The target is the Gll3034 protein from Gloeobacter.

Target sequence: MLPVIDTARLQLRPLVLADEDELCALWSDPEVVRYTSETPLAREVVQEMTRRWVQYNQHSGHGAWAIAVRESGAFAGYCFLRFLQETPDTELGYGLGKPFWGRGYMSETVRAVLDYGLGMGLTRIVAAAMPENVASWRVMERCGMRYEGIKEYKASSGKCYMDKYYAIESSFAAIGQTQP

Starting binder: MSDFIFDLNDPEERKEYEELVEKIAKKLKEKYTEEQLKDRRFFSFLFKILGFPPNDIFDQLKQ

Structure prediction before any mutation:
């Protein structure tokens, strides 16, 4: 079961089906999707994504959160942790609606989610962003993720894509985690 | 597991998974152009958030 995580200004709560309208508004904004899908997402796609994350959150200790501002209750964005299929790594992803940019909310969210994920036993959490998405990879650095290089790939169109990769790992040598 | 909740070693759950993949592929064809669906950044992000293996959906988009 995915928990609620409270921070100084935010509440990270599991996504619910009722979040669909807010997620649709988020992903219909070209500026929000600029460095991710580049194409706004159709409601039917957002609806299916929401259903799957709600089901997943019921069966796993990690999944997808809605980000809410505690003072107003406003929906600010999303954050997720998901297993990667080809490696034992867990991937962190996130996004905020444009009204909530520039307030430190994403760093506050990412710190809380990384602390939670490592605390629950995830050994390695990774994240990626386009080099042009400076705000996103600076959040990763501020939150203690270590830069691991560029991963390059080509589309069938011949277009080249590059992502900056970051990771954070738990420590085997953490003496404070040893039980009496 | 590749899909979040399906045990693909269970024949009934694998059938449910395959039907869901087909349903999503049909919705994608209805809402996006072939050019958009071939865009690797769009395609990769889309299946990241849907939680499917890209090959399963990609194969259905060819139909």
């Amino acid at each position: 079961m995915l928990p609620v995580i409270d921070t100084a200004r935010l509440q990270l709560r599991p996504l619910v089906l009722a979040d669909e309208d807010e997620l649709c508004a988020l992903w219909s904004d070209p500026e929000v999707v600029r460095y991710t899908s580049e194409t706004p997402l159709a409601r039917e796609v957002v609806q299916e994504m929401t259903r799957r994350w709600v089901q997943y959150n019921q069966h796993s200790g990690h999944g997808a959160w809605a980000i809410a501002v505690r003072e107003s209750g406003a929906f600010a964005g999303y954050c997720f942790l998901r297993f990667l299929q080809e490696t034992p790594d867990t991937e962190l992803g996130y996004g905020l609606g444009k009204p909530f940019w520039g307030r430190g909310y994403m760093s506050e969210t990412v710190r809380a989610v990384l602390d939670y994920g490592l605390g629950m036993g995830l050994t390695r959490i990774v994240a990626a962003a386009m080099p042009e998405n400076v705000a996103s990879w600076r959040v990763m650095e501020r939150c203690g993720m270590r830069y691991e290089g560029i991963k390059e790939y080509k589309a069938s169109s011949g277009k080249c894509y590059m992502d900056k990769y970051y990771a954070i790992e738990s420590s085997f040598a953490a003496i404070g985690q040893t039980q009496p | 597991m590749s899909d979040f909740i399906f045990d693909l070693n269970d024949p009934e759950e694998r059938k449910e998974y395959e039907e869901l993949v087909e349903k999503i592929a049909k919705k994608l064809k209805e809402k996006y152009t072939e050019e958009q669906l071939k865009d690797r950044r769009f395609f990769s992000f889309l299946f990241k958030i849907l939680g499917f293996p890209p090959n399963d959906i990609f194969d259905q988009l060819k139909q």

Nothing here was measured: both the structures and the effects on binding are computed predictions.

## Round 1: L28Y and L50Y

With L28Y and L50Y, the binder is predicted to bind more loosely than the starting design, our first reference. Binder L28 only grazes target V45, while L50 lies against target E48 and M49 and hydrogen-bonds through its backbone to target R52. The variant has no reliable docked position. Two tyrosines may be too bulky here, though we cannot separate their effects.

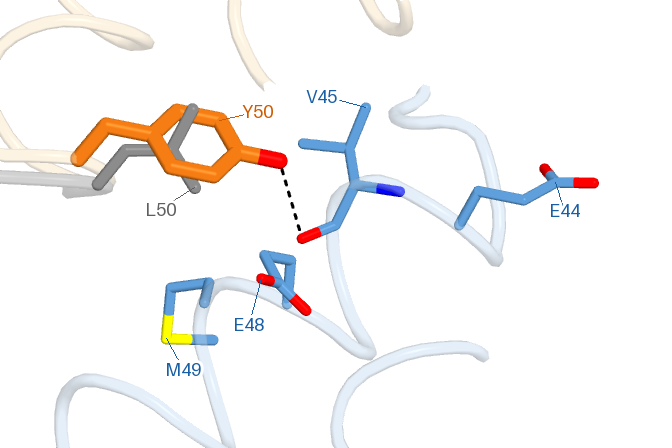
Binder swap L50Y near target E44, V45, E48 and M49, with the old side chain gray, the new one orange and target residues blue. The close-ups each come from a single predicted structure, whose polar contacts are dashed; a bond that most other predictions lack is treated as absent in the text.

## Round 2: I5V, K27E and R41L

Together, I5V, K27E and R41L appear to impair predicted binding. In the reference, binder I5 rests on target Q55 and H59, and binder K27 and R41 form salt bridges with target E48 and D163, respectively. Again, the variant cannot be placed with confidence. Reversing one charge and removing another plausibly costs both bridges.

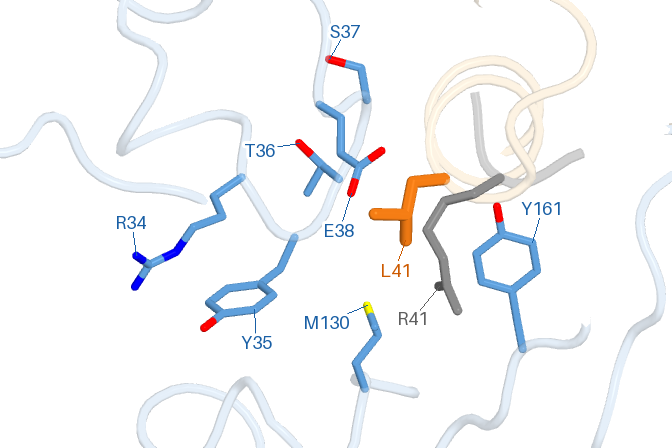
R41L beside target T36, S37, E38, M130 and Y161.

## Round 3: S44D, I49M and P53L

We try S44D, I49M and P53L, and modelled binding rises. Binder I49 packs only against target M49; the methionine replacing it also reaches target W27, W53 and F80, keeping the backbone hydrogen bond to W53. A long, flexible side chain seems suited to this aromatic pocket, although the swap is not tested alone. Binder position 44 makes no lasting contact, and L53 meets target Q85 as the proline did. This becomes the reference.

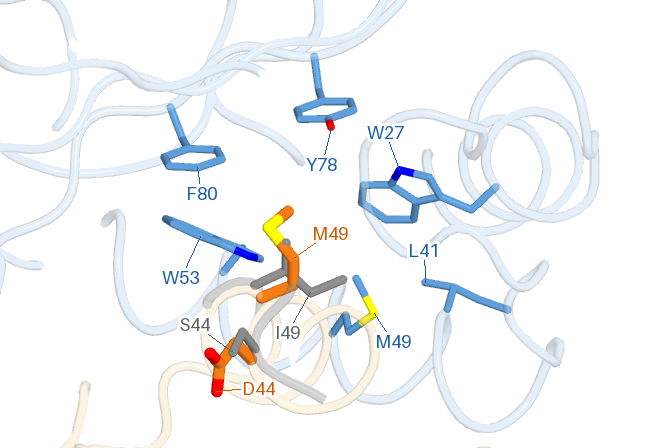
I49M and S44D with target W27, M49, W53 and F80.

## Round 4: F4W, I5T and F58W

By the model's reckoning, F4W, I5T and F58W make a stronger binder. The larger ring at binder position 4 keeps target R52, W53 and Y56 and adds R82. Binder T5 retains target Q55, picks up H59 and hydrogen-bonds to R52, which isoleucine's side chain cannot do. Position 58 stays clear of the target. Either N-terminal swap could explain the gain, and all three carry forward.

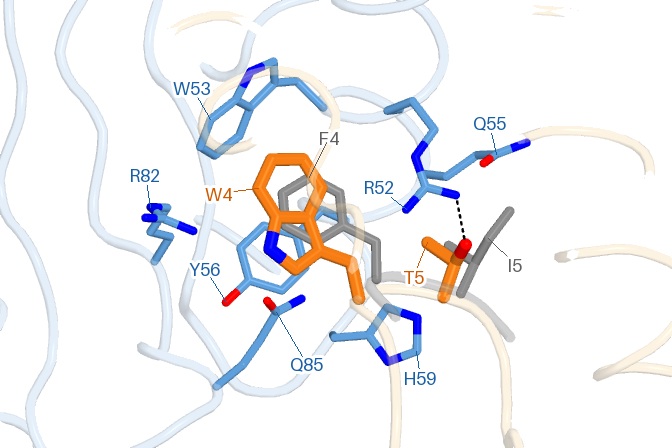
F4W and I5T among target R52, W53, Q55, Y56, H59 and R82.

## Round 5: W4F, K31Y and F42V

If we apply W4F, K31Y and F42V, binding is expected to go down. Binder F4 no longer reaches target R82, and Y31 keeps target A42 but loses the lysine's salt bridge to E44. Binder V42 holds target S37 and touches E38, giving up T39 and L41. With losses at all three sites, the cause is unclear, and the reference stands.

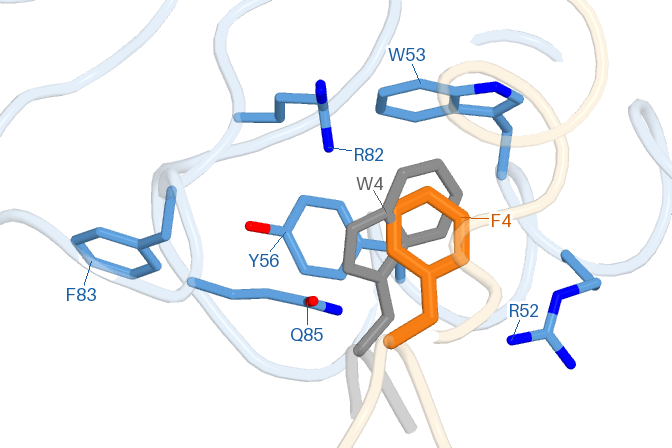
W4F against target R52, W53, Y56 and R82.

## Round 6: K31Y and F42V

K31Y and F42V on their own also give a likely looser binder in the prediction, so this pair does harm without W4F. This time binder Y31 hydrogen-bonds to target E44, perhaps partly replacing the salt bridge. Binder V42 touches only target S37, apparently too short to cover T39 and L41 as well.

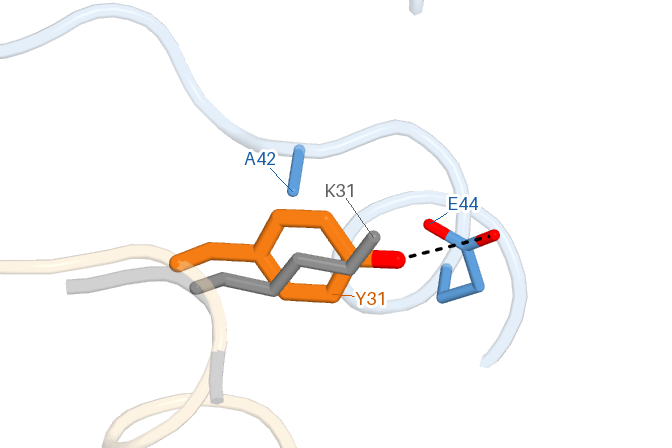
K31Y next to target A42 and E44.

## Round 7: F43L and F47A

F43L and F47A appear to improve modelled binding. Neither position, both in the binder's third helix, has a steady hold on the target before or after. Elsewhere, the backbone of binder K38 gains a hydrogen bond to target S156, while R40 and R41 each lose a contact. The contacts do not really explain the gain, but both swaps join the reference.

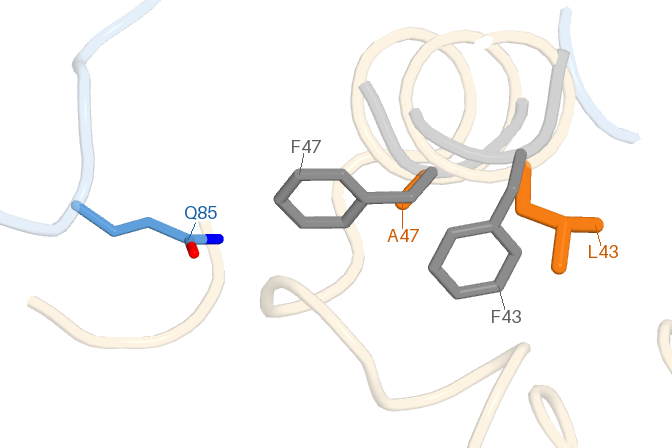
F47A and F43L, with target Q85.

## Round 8: M1I and R40K

Next come M1I and R40K, and predicted binding holds steady. Binder M1 merely brushes target F83, and isoleucine drifts clear. Binder K40 rests on target A155 just as the arginine does, preserving both charge and contact. Neither swap is kept.

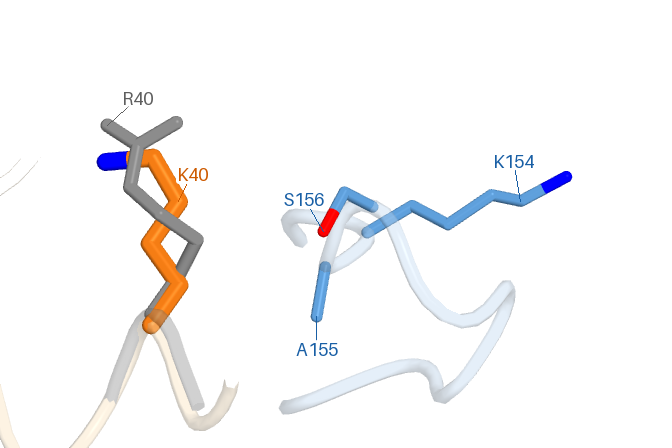
R40K near target K154, A155 and S156.

## Round 9: W4Y and R41G

The model makes the W4Y and R41G variant a weaker binder than the reference. Binder Y4 trades target R52 for R82, keeping W53 and Y56. The change at binder position 41 is more drastic: arginine lies along target M130, Y153 and Y161, hydrogen-bonds to Y153 and pairs with D163, whereas glycine just skims Y161. That loss is the likelier cause, and glycine may also loosen the helix.

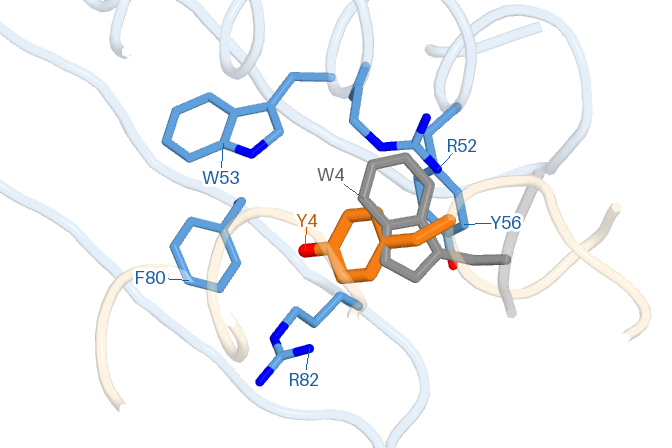
W4Y with target R52, W53, Y56 and R82.

## Round 10: Y32L and F42W

Apply Y32L and F42W, and expected binding falls sharply. Binder Y32 packs against target T39 and A42 and hydrogen-bonds to the backbone of P40 and A42; leucine, with no hydroxyl, keeps only T39. Binder W42 gains a hydrogen bond to the backbone of target S37 but loses T39. Binder K31 also loses its bridge to target E44, suggesting that the grip on this whole stretch slips.

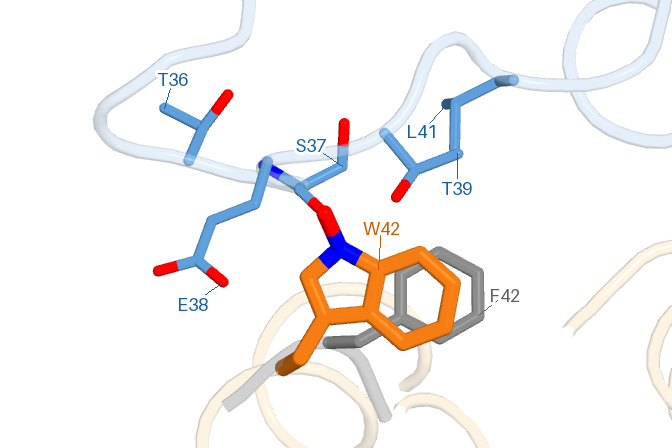
F42W along target T36, S37, E38, T39 and L41.

## Round 11: D3S and W4F

With D3S and W4F, the prediction is a tighter binder. Binder D3 forms a salt bridge with target R52, and serine replaces it with hydrogen bonds from both side chain and backbone. Binder F4 covers the same target residues as the tryptophan now does, R52, W53 and Y56, so the smaller ring seems sufficient. The pair becomes the new reference.

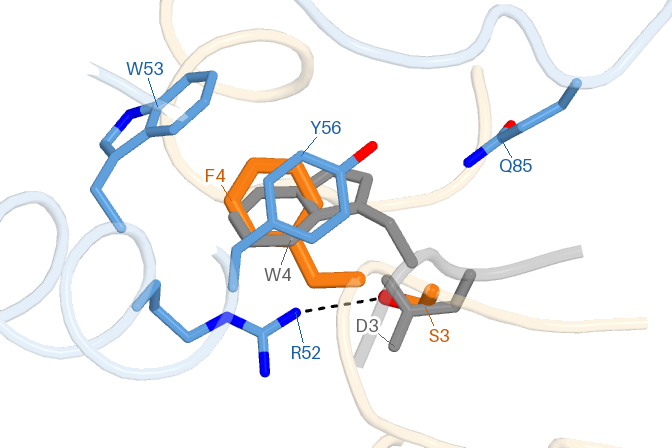
W4F and D3S beside target R52, W53 and Y56.

## Round 12: M49Y and L50M

M49Y and L50M appear to weaken predicted binding. Binder Y49 reaches target Y78 and hydrogen-bonds to it, but stops packing against W53. Binder M50 keeps the leucine's contacts and adds target V45. Meanwhile, binder S3 loses its backbone bond to target R52. A rigid, polar ring may fit the pocket less well than methionine, though the new contacts give little warning of a decline.

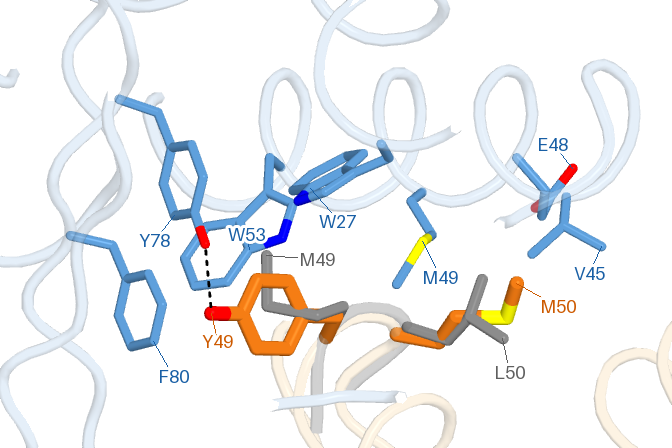
M49Y and L50M with target W27, V45, E48, M49, W53, Y78 and F80.

## Round 13: P54Y and W58R

We try P54Y and W58R, and the model has binding going up. Binder P54 lightly touches target Q85 and E86, and W58 now leans on target S156; neither replacement makes a lasting contact. Elsewhere, binder L28 and Y32 settle onto target V45, and binder R41 gains a salt bridge to target E38. The benefit therefore looks indirect. Both swaps are kept.

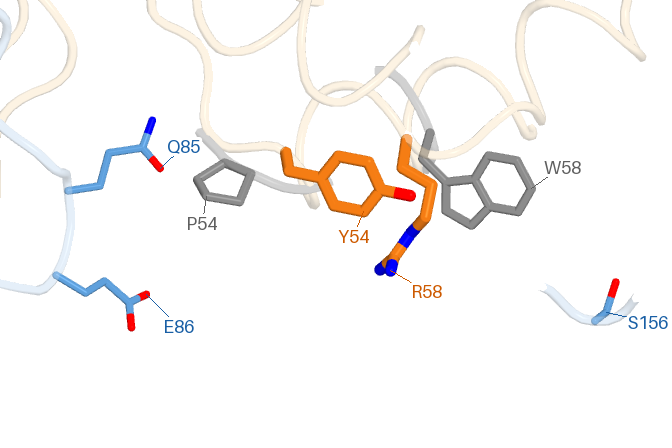
P54Y and W58R near target Q85, E86 and S156.

## Round 14: F42V and R58W

By the model's account, F42V and R58W make a much weaker binder. Binder V42 keeps target S37 and T39 and adds a backbone hydrogen bond to S37, but loses L41. Binder W58 packs against target S156 and S157, while L28 and Y32 come off target V45. F42V has now featured in three declines, each time losing target L41, which makes it the main suspect.

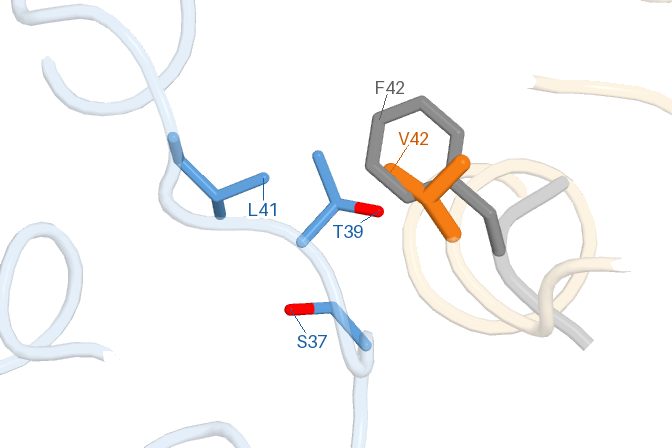
F42V against target S37, T39 and L41.

## Round 15: K31V, R41F and L53F

If K31V, R41F and L53F go in, predicted binding drops. Binder V31 keeps target A42 but loses E44. Binder F41 packs against target T36, M130 and Y161, yet cannot replace the arginine's salt bridges to E38 and D163 or its hydrogen bond to the M162 backbone. Binder F53 still meets target Q85. Nonpolar packing seems a poor exchange for these charge pairs.

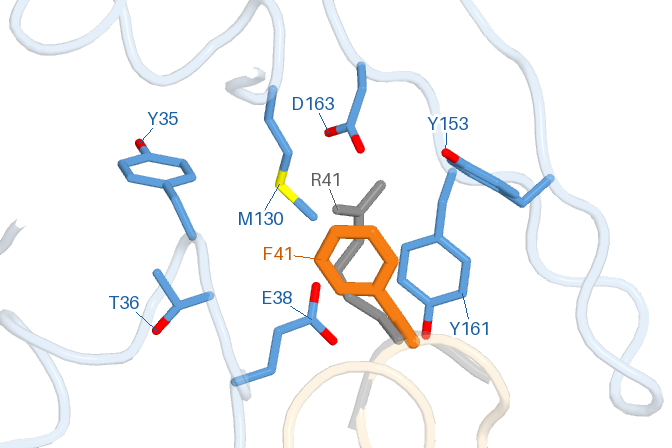
R41F among target T36, E38, M130, Y161 and D163.

## Round 16: K23R, E30K and L46F

The K23R, E30K and L46F variant is computed to bind more loosely. Binder R23 gains a salt bridge to target E48 but also approaches the like-charged R51, and position 30 stays out of contact. Binder F46 presses on target L41, V45 and M49, which leucine only skims, while binder Y32 loses V45. Crowding or repulsion could be responsible; the contacts do not settle it.

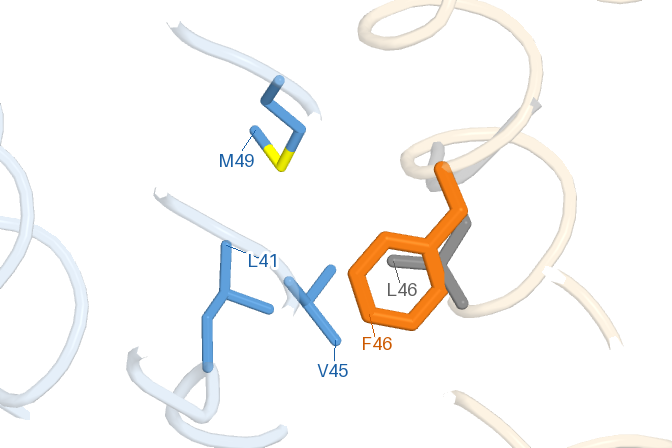
L46F facing target L41, V45 and M49.

## Round 17: F4Y, I24V and L53P

F4Y, I24V and L53P appear to impair binding in the model. Binder Y4 keeps target Y56 and finds F83 but leaves R52 and W53, and neighbouring binder F6 also loses R52. Binder V24 and P53 retain their target partners, E48 and Q85. As in round 9, tyrosine at position 4 leaves target R52, so its hydroxyl may be shifting the ring, though it is never tested alone.

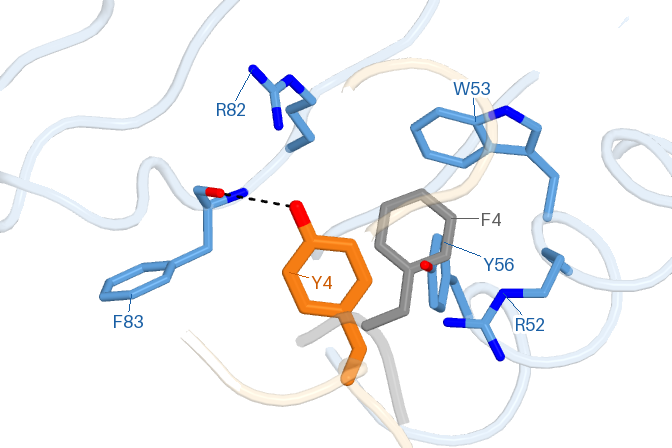
F4Y near target R52, W53, Y56 and F83.

## Round 18: K31Y and R58W

We try K31Y and R58W, and modelled binding is about unchanged, so the reference stays. Binder Y31 packs against target A42 and E44 without the salt bridge, and W58, unlike the arginine, hydrogen-bonds to target S156 and touches S157. The two effects could cancel, but more simply both swaps are tolerated, which points to F42V as the problem in rounds 5, 6 and 14.

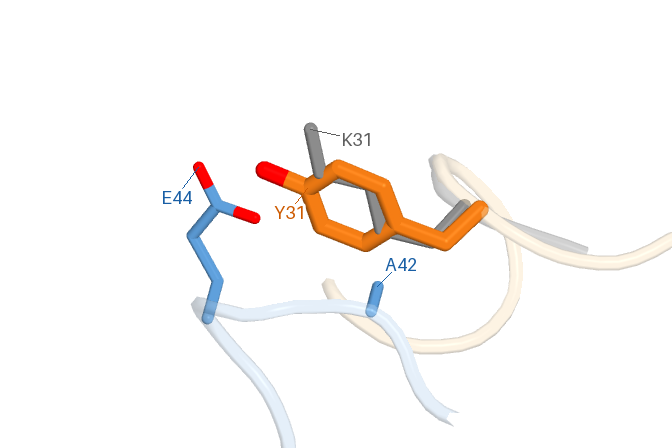
K31Y with target A42 and E44.

## What the target wants

The best design is the reference from round 13, predicted to bind far better than the start, with a confidently modelled interface. It carries D3S, I5T, F43L, S44D, F47A, I49M, P53L, P54Y and F58R.

Final binder: MSSFTFDLNDPEERKEYEELVEKIAKKLKEKYTEEQLKDRRFLDFLAKMLGFLYNDIRDQLKQ

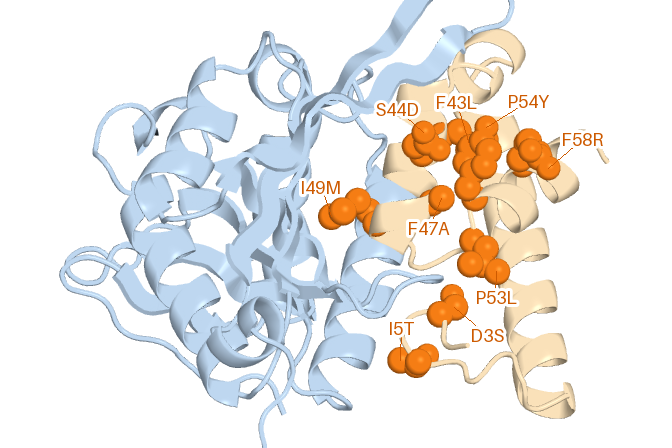
The final complex, with the target pale blue, the binder pale orange and side chains that differ from the start as orange spheres.

The predictions favor a flexible hydrophobic residue, methionine, at binder position 49, in the pocket of target W27, M49, W53 and F80, with L50 alongside. They favor phenylalanine or tryptophan at binder position 4, against target R52, W53 and Y56, flanked by small polar residues. Along the target's T36 to A42 loop, they favor phenylalanine at binder position 42 and a hydrogen-bonding tyrosine at 32.

The target's acidic residues pair with positive side chains: binder R41 with target E38 and D163, and binder K48, which is never varied, with target E91. Binder K31 bridges to target E44, though tyrosine seems tolerable there.

Since swaps always come in groups, the warnings are inferences. The clearest are against shrinking binder F42 to valine, removing R41, and replacing Y32 and F42 together. Tyrosine at binder positions 4, 28, 49 or 50 also turns up only in designs predicted to be weaker.